# Substitutions in a minibinder against a death-on-curing family protein

The target is a death-on-curing family protein from *Paucilactobacillus*. Its binding site is a helical surface on which hydrophobic side chains lie among charged and polar ones.

Target sequence: MNNIIYLTADIVIAINHQIVEINGVPKQKASIKDSKALESLIALPKQTSFGQELYPSMSAKAAIIFIKIIKKHVFADANKRTAVISLLWFLRKNNYNLNVNQKQLADYTLLIAKTDDNQLNYNNIIRWIDERISKTV

The starting design is a 73-residue minibinder that meets this surface mainly through its first and third helices.

Starting sequence: MTKKEKKQLKNAIKAFDEAFKAAEKSNGDDAEKEFAKKLKELLKKIGNPELREQYADIGEIIFEAKDLWKELK

The predicted pose of the binder on its target:
Amino acid sequence: MNNIIYLTADIVIAINHQIVEINGVPKQKASIKDSKALESLIALPKQTSFGQELYPSMSAKAAIIFIKIIKKHVFADANKRTAVISLLWFLRKNNYNLNVNQKQLADYTLLIAKTDDNQLNYNNIIRWIDERISKTV
Amino acid sequence: MTKKEKKQLKNAIKAFDEAFKAAEKSNGDDAEKEFAKKLKELLKKIGNPELREQYADIGEIIFEAKDLWKELK
């Protein structure tokens, strides 16, 4: 039986804290602005409707958490970087590689961040991830 | 996050910072291996082995992705 290893709020918080503290920027804060929003978004990959998962594939699960960390701004700083590391953590813990270079990933992350919420095409983002992941073992 | 877990996170952050600075001096070729080695050494003071592994994994991923930070300010 293959169980998916999911992000937890504590893991995402730890990611954000490490990113913010590594560069030592004096005014940047490693703090959570909305802990209830964080708890809600980490539950989304498991969400069901009418007995079926809304995000059944690895790429769909990865996409929803990646998008929501970028867009919900639950942290004071480093939300985009936190989303990227959370995405990579999730894929790696489930034995997937994301086959992109860092510039491609950064550019796509910025595109999502700059796109208004009502203009985001979730299916296109899921497909973008699906086309670029591969199982490692 | 509990008060105990917050304290251990602070210890992990110190470990990450020390390992990161040490690895910067390696000129990039084996820097990821040096970072991972140093980080695991410094995380030994965290008694929970599952938590040690989680913090090590996070740190390694952040170090591997460090060039992204120039793009994602």
């Amino acid at each position: 039986m293959n169980n998916i290893i999911y992000l937890t709020a504590d893991i995402v918080i730890a990611i954000n804290h490490q990113i913010v503290e590594i560069n030592g920027v004096p005014k940047q804060k490693a703090s959570i602005k909305d802990s209830k929003a964080l708890e809600s978004l980490i539950a989304l990959p498991k969400q069901t409707s009418f007995g079926q998962e809304l995000y059944p594939s690895m790429s769909a699960k990865a996409a929803i958490i990646f998008i929501k960390i970028i867009k919900k701004h639950v942290f004071a700083d480093a939300n985009k970087r936190t989303a990227v590391i959370s995405l990579l953590w999730f894929l790696r813990k489930n034995n997937y590689n994301l086959n992109v270079n860092q510039k491609q990933l950064a550019d796509y992350t910025l595109l999502i961040a700059k796109t208004d919420d009502n203009q985001l095409n979730y299916n296109n983002i899921i497909r973008w991830i699906d086309e670029r992941i591969s199982k490692t073992v | 996050m509990t008060k105990k877990e917050k304290k251990q996170l602070k210890n992990a952050i110190k470990a990450f910072d020390e390992a990161f600075k040490a690895a910067e001096k390696s000129n990039g070729d084996d820097a990821e291996k040096e970072f991972a080695k140093k980080l695991k050494e410094l995380l030994k003071k965290i008694g929970n082995p599952e938590l040690r592994e989680q913090y090590a994994d996070i740190g390694e991923i952040i170090f591997e992705a460090k060039d992204l930070w120039k793009e994602l300010k």

All structures and changes in binding described here come from computational prediction, with no laboratory measurement. Each candidate is made from, and compared with, the best design so far, called the baseline.

## 1. Leu9Tyr + Glu71Asn

Leu9, in the binder's first helix, rests against target Ala14 and His17. Glu71, in the third, touches target Ala106 near the similarly charged Asp107. The pair is predicted to destabilize the complex and is dropped. Tyr9 keeps both contacts and hydrogen-bonds to His17, while Asn71 only grazes the target. Lost packing or tyrosine's bulk may outweigh the new bond and the relief of repulsion.

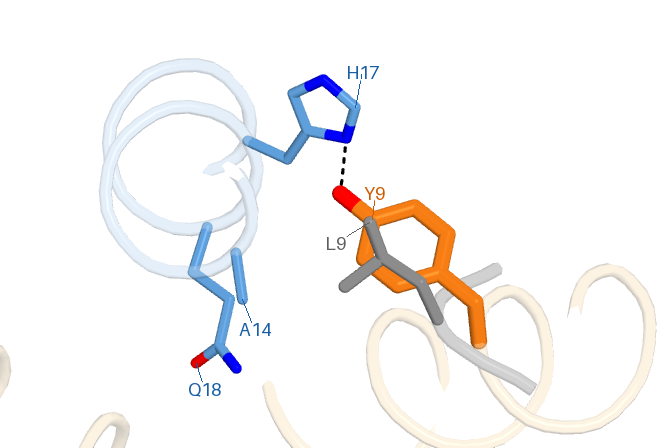
Leu9Tyr beside target Ala14, His17 and Gln18, with the old side chain gray, the new one orange and target residues blue. Only one of the repeated predictions is pictured each time, with dashes for its possible hydrogen bonds; only those that persist from model to model count as bonds in the text.

## 2. Phe16Trp + Leu68Arg

Phe16, in the first helix, contacts target Gln18. Leu68, in the third, lies against target Gln102, Leu105 and Ala106, with a backbone hydrogen bond to Gln102. The prediction is a destabilized complex, so the baseline stands. Trp16 contacts target Ile22, which binder Phe20 loses, and Arg68 retains only packing against Gln102. A charged side chain probably suits this largely nonpolar patch poorly, although either substitution could be responsible.

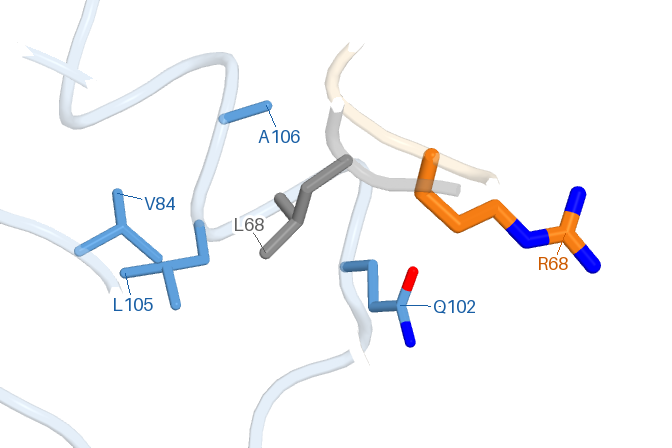
Leu68Arg with target Val84, Gln102, Leu105 and Ala106.

## 3. Gly59Gln

Gly59, in the third helix, makes only marginal contact with target Gln18. Glutamine here is predicted to destabilize the complex greatly and is discarded. It packs against Gln18 and hydrogen-bonds to it, but binder Leu9 loses target Ala14 and His17. The added bulk may shift the first helix away from its site.

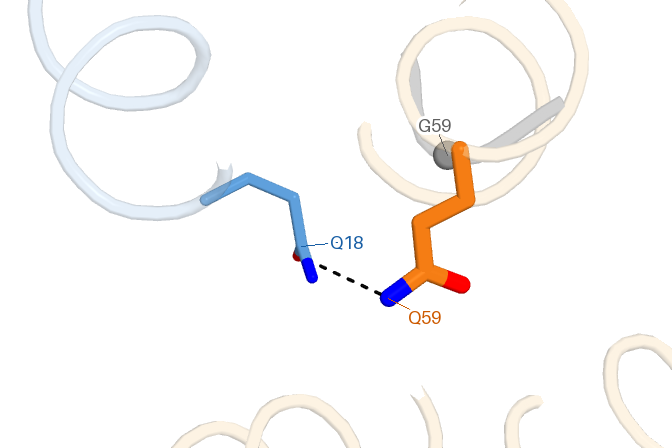
Gly59Gln next to target Gln18.

## 4. Met1Trp + Glu64Trp

The binder's terminal Met1 lies on target Asp10 and Ile13. Glu64, in the third helix, forms a salt bridge with target Arg92 and a backbone hydrogen bond with Gln102. Strong destabilization is predicted, and neither substitution is kept. Trp1 adds a hydrogen bond to Asp10, while Trp64 trades the salt bridge for packing against target Leu88 and Gln102. The lost charge pair or the difficulty of accommodating large rings could account for the result.

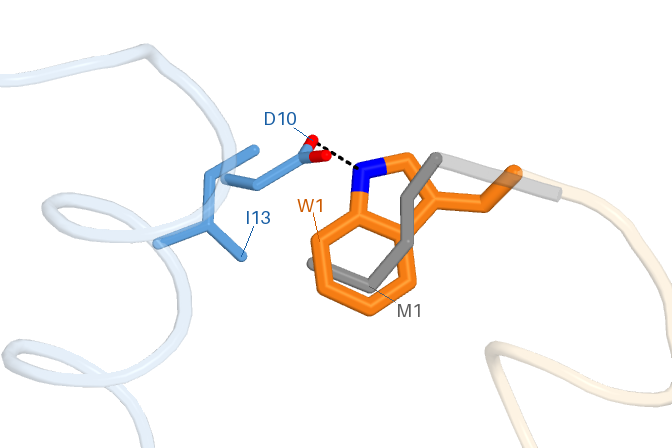
Met1Trp with target Asp10 and Ile13.

## 5. Met1Leu + Leu9Tyr

Met1 covers target Asp10 and Ile13, and binder Leu9 covers the neighboring Ala14 and His17. This candidate is predicted to destabilize the complex and is set aside. Leu1 scarcely reaches Asp10, Tyr9 hydrogen-bonds to His17 and the backbone of target Ile13, and binder Tyr55 loses Ala14. Both candidates containing Tyr9 fare worse, which casts suspicion on the ring without isolating its effect.

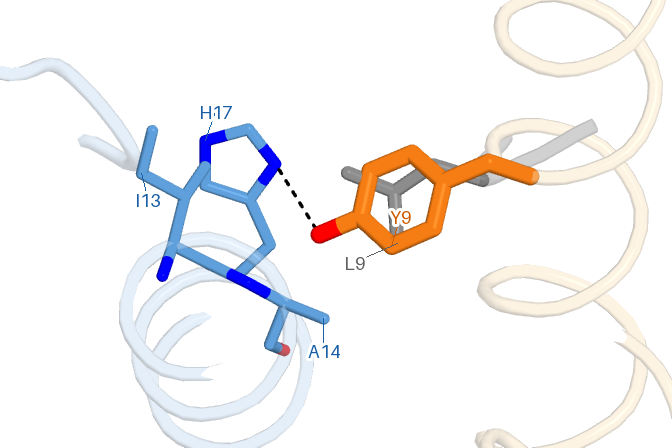
Leu9Tyr with target Ile13, Ala14 and His17.

## 6. Ala65Asn + Lys73Gln

Ala65, in the third helix, lightly brushes target Ile85, Leu88 and Gln102, as the terminal Lys73 does target Lys80 and Arg81. Together the substitutions are predicted to stabilize the complex, and both enter the baseline. The new residues also make little contact, and binder Asp67 loses its backbone hydrogen bond with Gln102, so the contacts do not explain the gain. Removing a positive charge near two basic target residues may help.

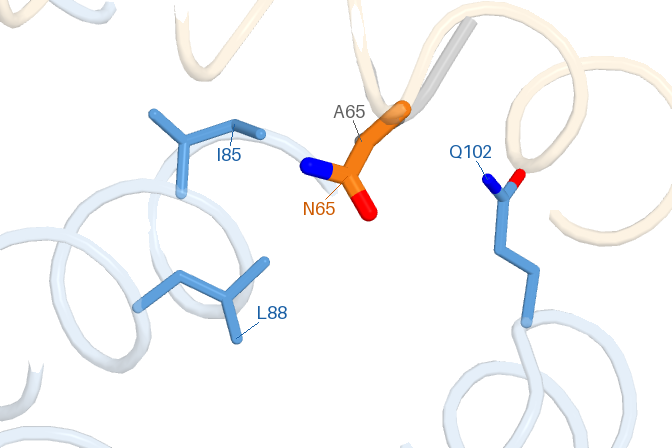
Ala65Asn with target Ile85, Leu88 and Gln102.

## 7. Tyr55Leu

Tyr55, in the third helix, sits against target Ala14. Its replacement is predicted to destabilize the complex severely, so tyrosine stays. Leu55 only skims target Ala14 and Gln18, although binder Asp67 regains its bond with target Gln102. The aromatic ring probably provides a reach and packing surface that leucine lacks.

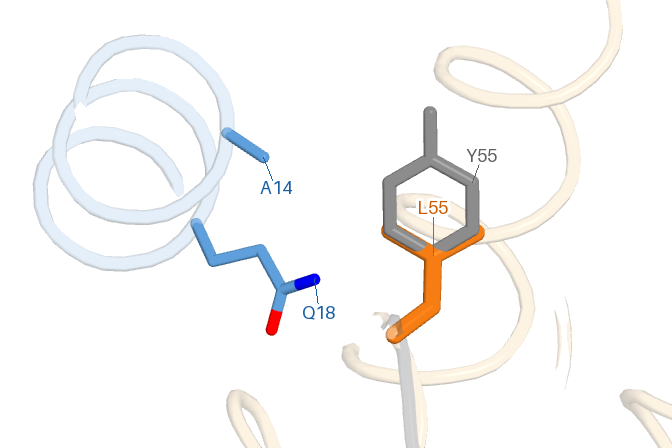
Tyr55Leu near target Ala14 and Gln18.

## 8. Ile58Met + Asp67Leu

In the third helix, Ile58 packs against target Ile15, and Asp67 hardly meets target Gln102. The pair is predicted to destabilize the complex and is not retained. Met58 spreads across target Ile11, Ala14 and Ile15, and Leu67 gains packing and a backbone hydrogen bond with Gln102. These added contacts leave the loss unexplained, though flexible methionine may cost more to order than isoleucine.

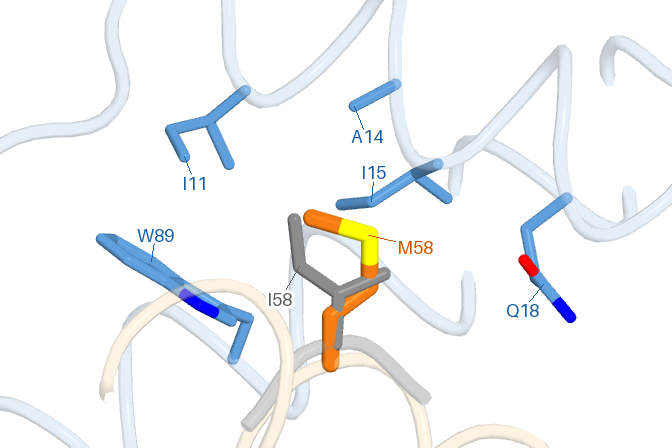
Ile58Met among target Ile11, Ala14, Ile15, Gln18 and Trp89.

## 9. Glu64Asp + Leu68Arg

Binder Glu64 pairs with target Arg92, while Leu68 rests on target Gln102 and Ala106. Destabilization is predicted, leaving the baseline unchanged. The shorter Asp64 loses the salt bridge. Arg68 contacts target Gln102 and Lys103 but gives up Ala106 and its backbone hydrogen bond. Placing arginine beside a lysine is plausibly unfavorable, though its effect cannot be separated from that of Asp64.

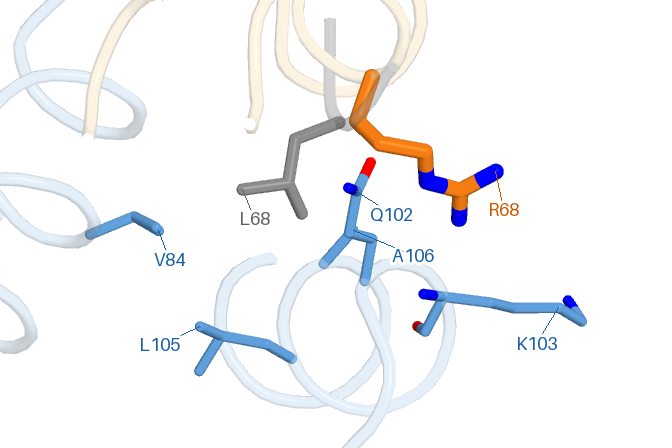
Leu68Arg with target Val84, Gln102, Lys103, Leu105 and Ala106.

## 10. Phe16Leu + Asp67Glu

In the baseline, Phe16 spans target Gln18 and Ile22, and Asp67 is at the fringe of target Gln102. These substitutions are predicted to destabilize the complex and are dropped. Glu67 makes a backbone hydrogen bond with Gln102, but Leu16 no longer reaches Ile22. Binder Leu9 and Ile13 also lose target His17 and Glu21, respectively, suggesting that the first helix sits less snugly.

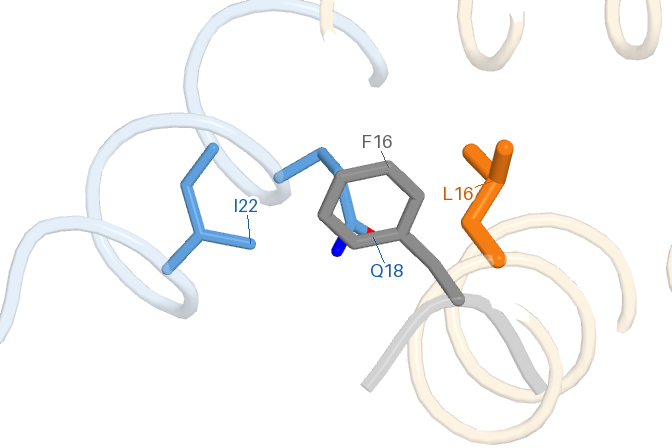
Phe16Leu with target Gln18 and Ile22.

## 11. Asp17Ala

Asp17, in the first helix, lies against target Glu21, bringing two negative charges together. Alanine is predicted to stabilize the complex and is carried forward. Ala17 still touches Glu21, so relief of repulsion is the likely cause, perhaps aided by alanine's preference for helices.

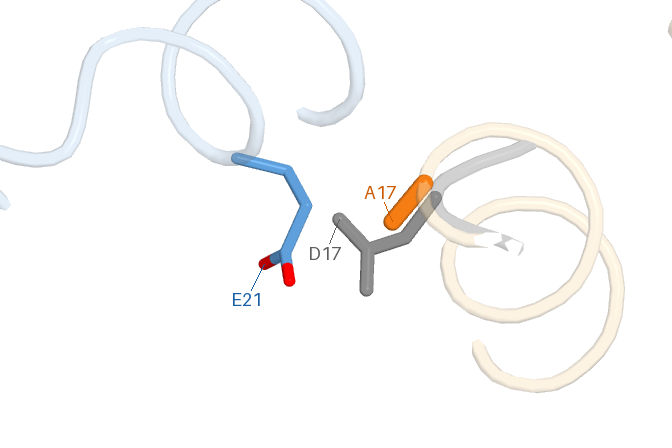
Asp17Ala beside target Glu21.

## 12. Leu9Glu + Leu72Ala

Binder Leu9 contacts target Ala14 and His17, while Leu72, at the end of the third helix, contacts target Arg81, Ala106, Thr109 and Leu110. Predicted stability is about the same, and the baseline is retained. Glu9 replaces packing with a hydrogen bond to His17, and Ala72 merely grazes Arg81. Either the lost packing matters little or the new polar contact compensates for it.

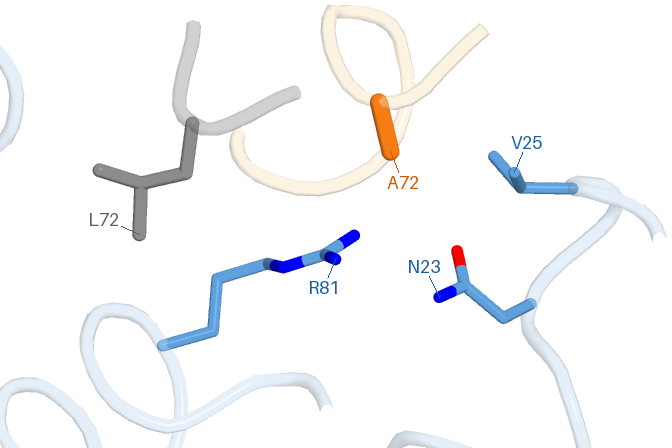
Leu72Ala with target Asn23, Val25 and Arg81, the old binder superimposed on the new pose.

## 13. Gln54Trp + Ile58Gln

In the third helix, Gln54 touches target Ile11 and Ile58 touches target Ile15. A large destabilization is predicted, and the pair is discarded. Trp54 adds contact with target Trp89, while Gln58 remains against Ile15. Holding a polar amide against a hydrophobic side chain is probably costly, although tryptophan's bulk may also contribute.

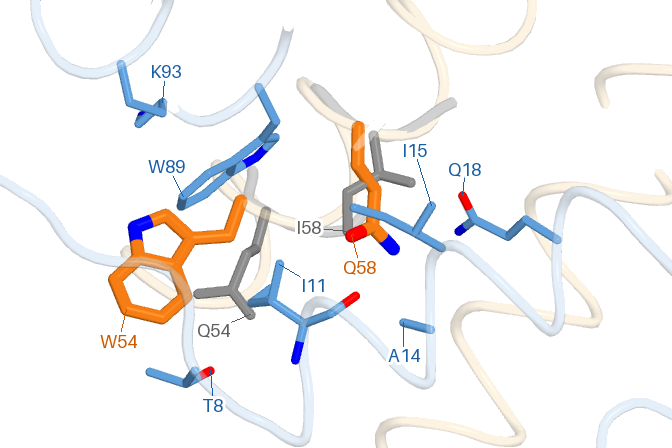
Gln54Trp + Ile58Gln with target residues including Ile11, Ile15 and Trp89.

## 14. Ile13Thr + Glu64Ala

The binder's Ile13, in the first helix, lies across target His17 and Glu21, and its Glu64 pairs with target Arg92. The candidate is predicted to leave stability essentially unchanged and is not adopted. Thr13 keeps only Glu21. Ala64 loses the salt bridge, but binder Glu60 now pairs with Arg92, which may make up for the loss.

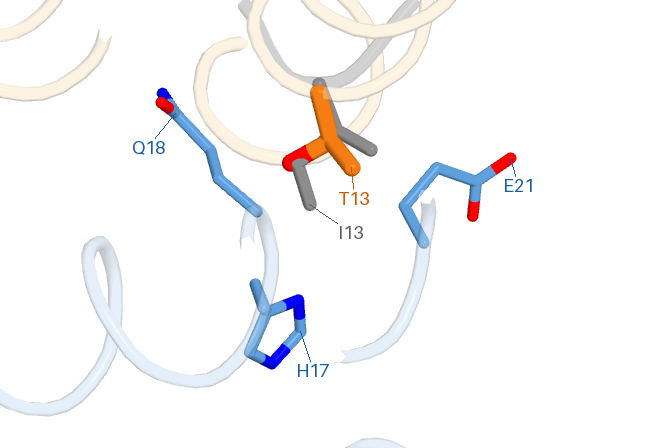
Ile13Thr with target His17, Gln18 and Glu21.

## 15. Asp57Glu + Trp69Leu

In the third helix, Asp57 forms a salt bridge with target Lys93, and Trp69 covers target Ile19, Ile22, Arg81 and Ile85. The pair is predicted to stabilize the complex and joins the baseline. Glu57 keeps the bridge, while Leu69 retains Arg81 and Ile85. Binder Asn65 now hydrogen-bonds to target Gln102, and binder Leu68 and Gln73 gain target Val84 and Arg81, respectively. The smaller leucine may let the helix settle closer, or the longer glutamate may bridge more comfortably.

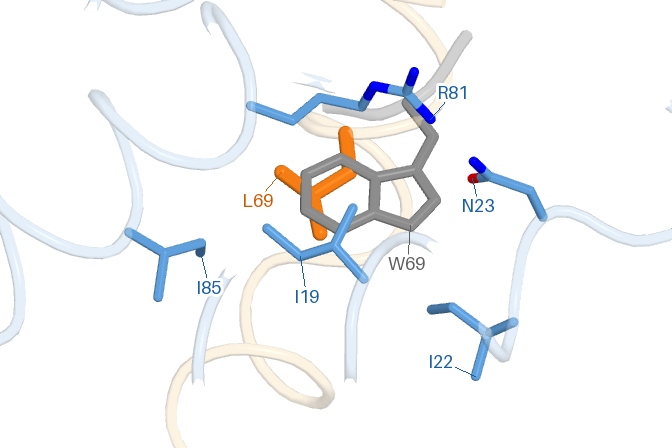
Trp69Leu among target Ile19, Ile22, Asn23, Arg81 and Ile85.

## 16. Tyr55Leu + Leu68Ala

Binder Tyr55 rests on target Ala14, and Leu68 now contacts target Val84, Gln102, Leu105 and Ala106. Shrinking both is predicted to destabilize the complex, so the baseline holds. Leu55 loses Ala14, and Ala68 keeps only Gln102. Lost hydrophobic packing is the likely reason, but because Tyr55Leu is unfavorable alone, the share due to Ala68 is uncertain.

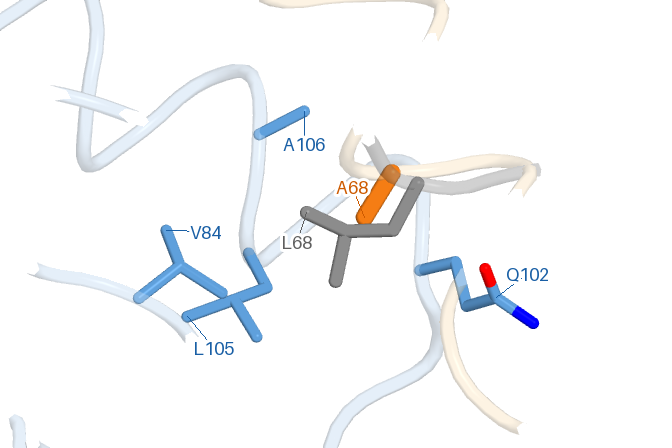
Leu68Ala with target Val84, Gln102, Leu105 and Ala106.

## 17. Phe20Tyr + Ile61Leu

Phe20, in the first helix, touches target Ile22. Ile61, in the third, nestles among target Ile85, Leu88, Trp89 and Arg92. No appreciable change in stability is predicted, and neither substitution is kept. Tyr20 preserves its contact, Leu61 loses only Arg92, and binder Leu69 gains target Ile19. These conservative replacements appear to maintain the hydrophobic fit.

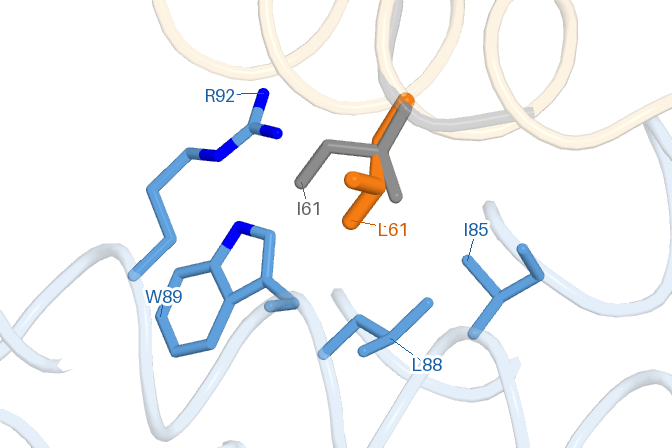
Ile61Leu with target Ile85, Leu88, Trp89 and Arg92.

## The resulting design and what the target favors

The best design overall is candidate 15, carrying Asp17Ala + Asp57Glu + Ala65Asn + Trp69Leu + Lys73Gln. Its interface is modelled with confidence, and the complex is predicted to be far more stable than the starting one.

Final sequence: MTKKEKKQLKNAIKAFAEAFKAAEKSNGDDAEKEFAKKLKELLKKIGNPELREQYAEIGEIIFENKDLLKELQ

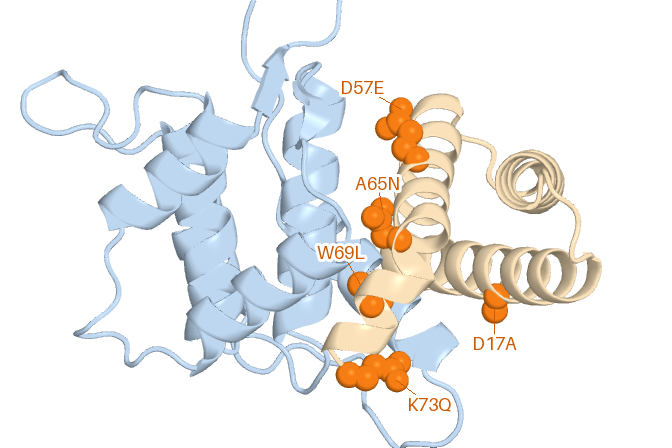
The whole final complex, with the target pale blue, the binder pale orange and side chains that differ from the start as orange spheres.

The predictions favor a hydrophobic face along the binder's third helix: aromatic Tyr55 against target Ala14, Ile58 against target Ile15, aliphatic residues at 61 and 62 around target Ile85, and Leu68 against target Leu105 and Ala106. On the first helix, they favor Phe16 and an aromatic residue at 20 beside target Ile22. Among these positions, only 55 is tested by a single substitution.

Around this face, the predictions favor a small neutral residue at binder position 17, opposite target Glu21, and acidic side chains within reach of target Arg92 and Lys93. Binder Glu57 with Leu69, and Asn65 with Gln73, are favored as pairs, while positions 9, 13 and 72 tolerate some loss of packing in the combinations tried.

The predictions argue against glutamine in place of binder Gly59 and leucine in place of Tyr55. With less certainty, they disfavor a polar residue at 58, arginine at 68 and large rings at 1, 9 or 64. Several candidates gain contacts yet lose predicted stability, so side chains matched to the local space and charge are expected to serve better than those that simply touch more of the target.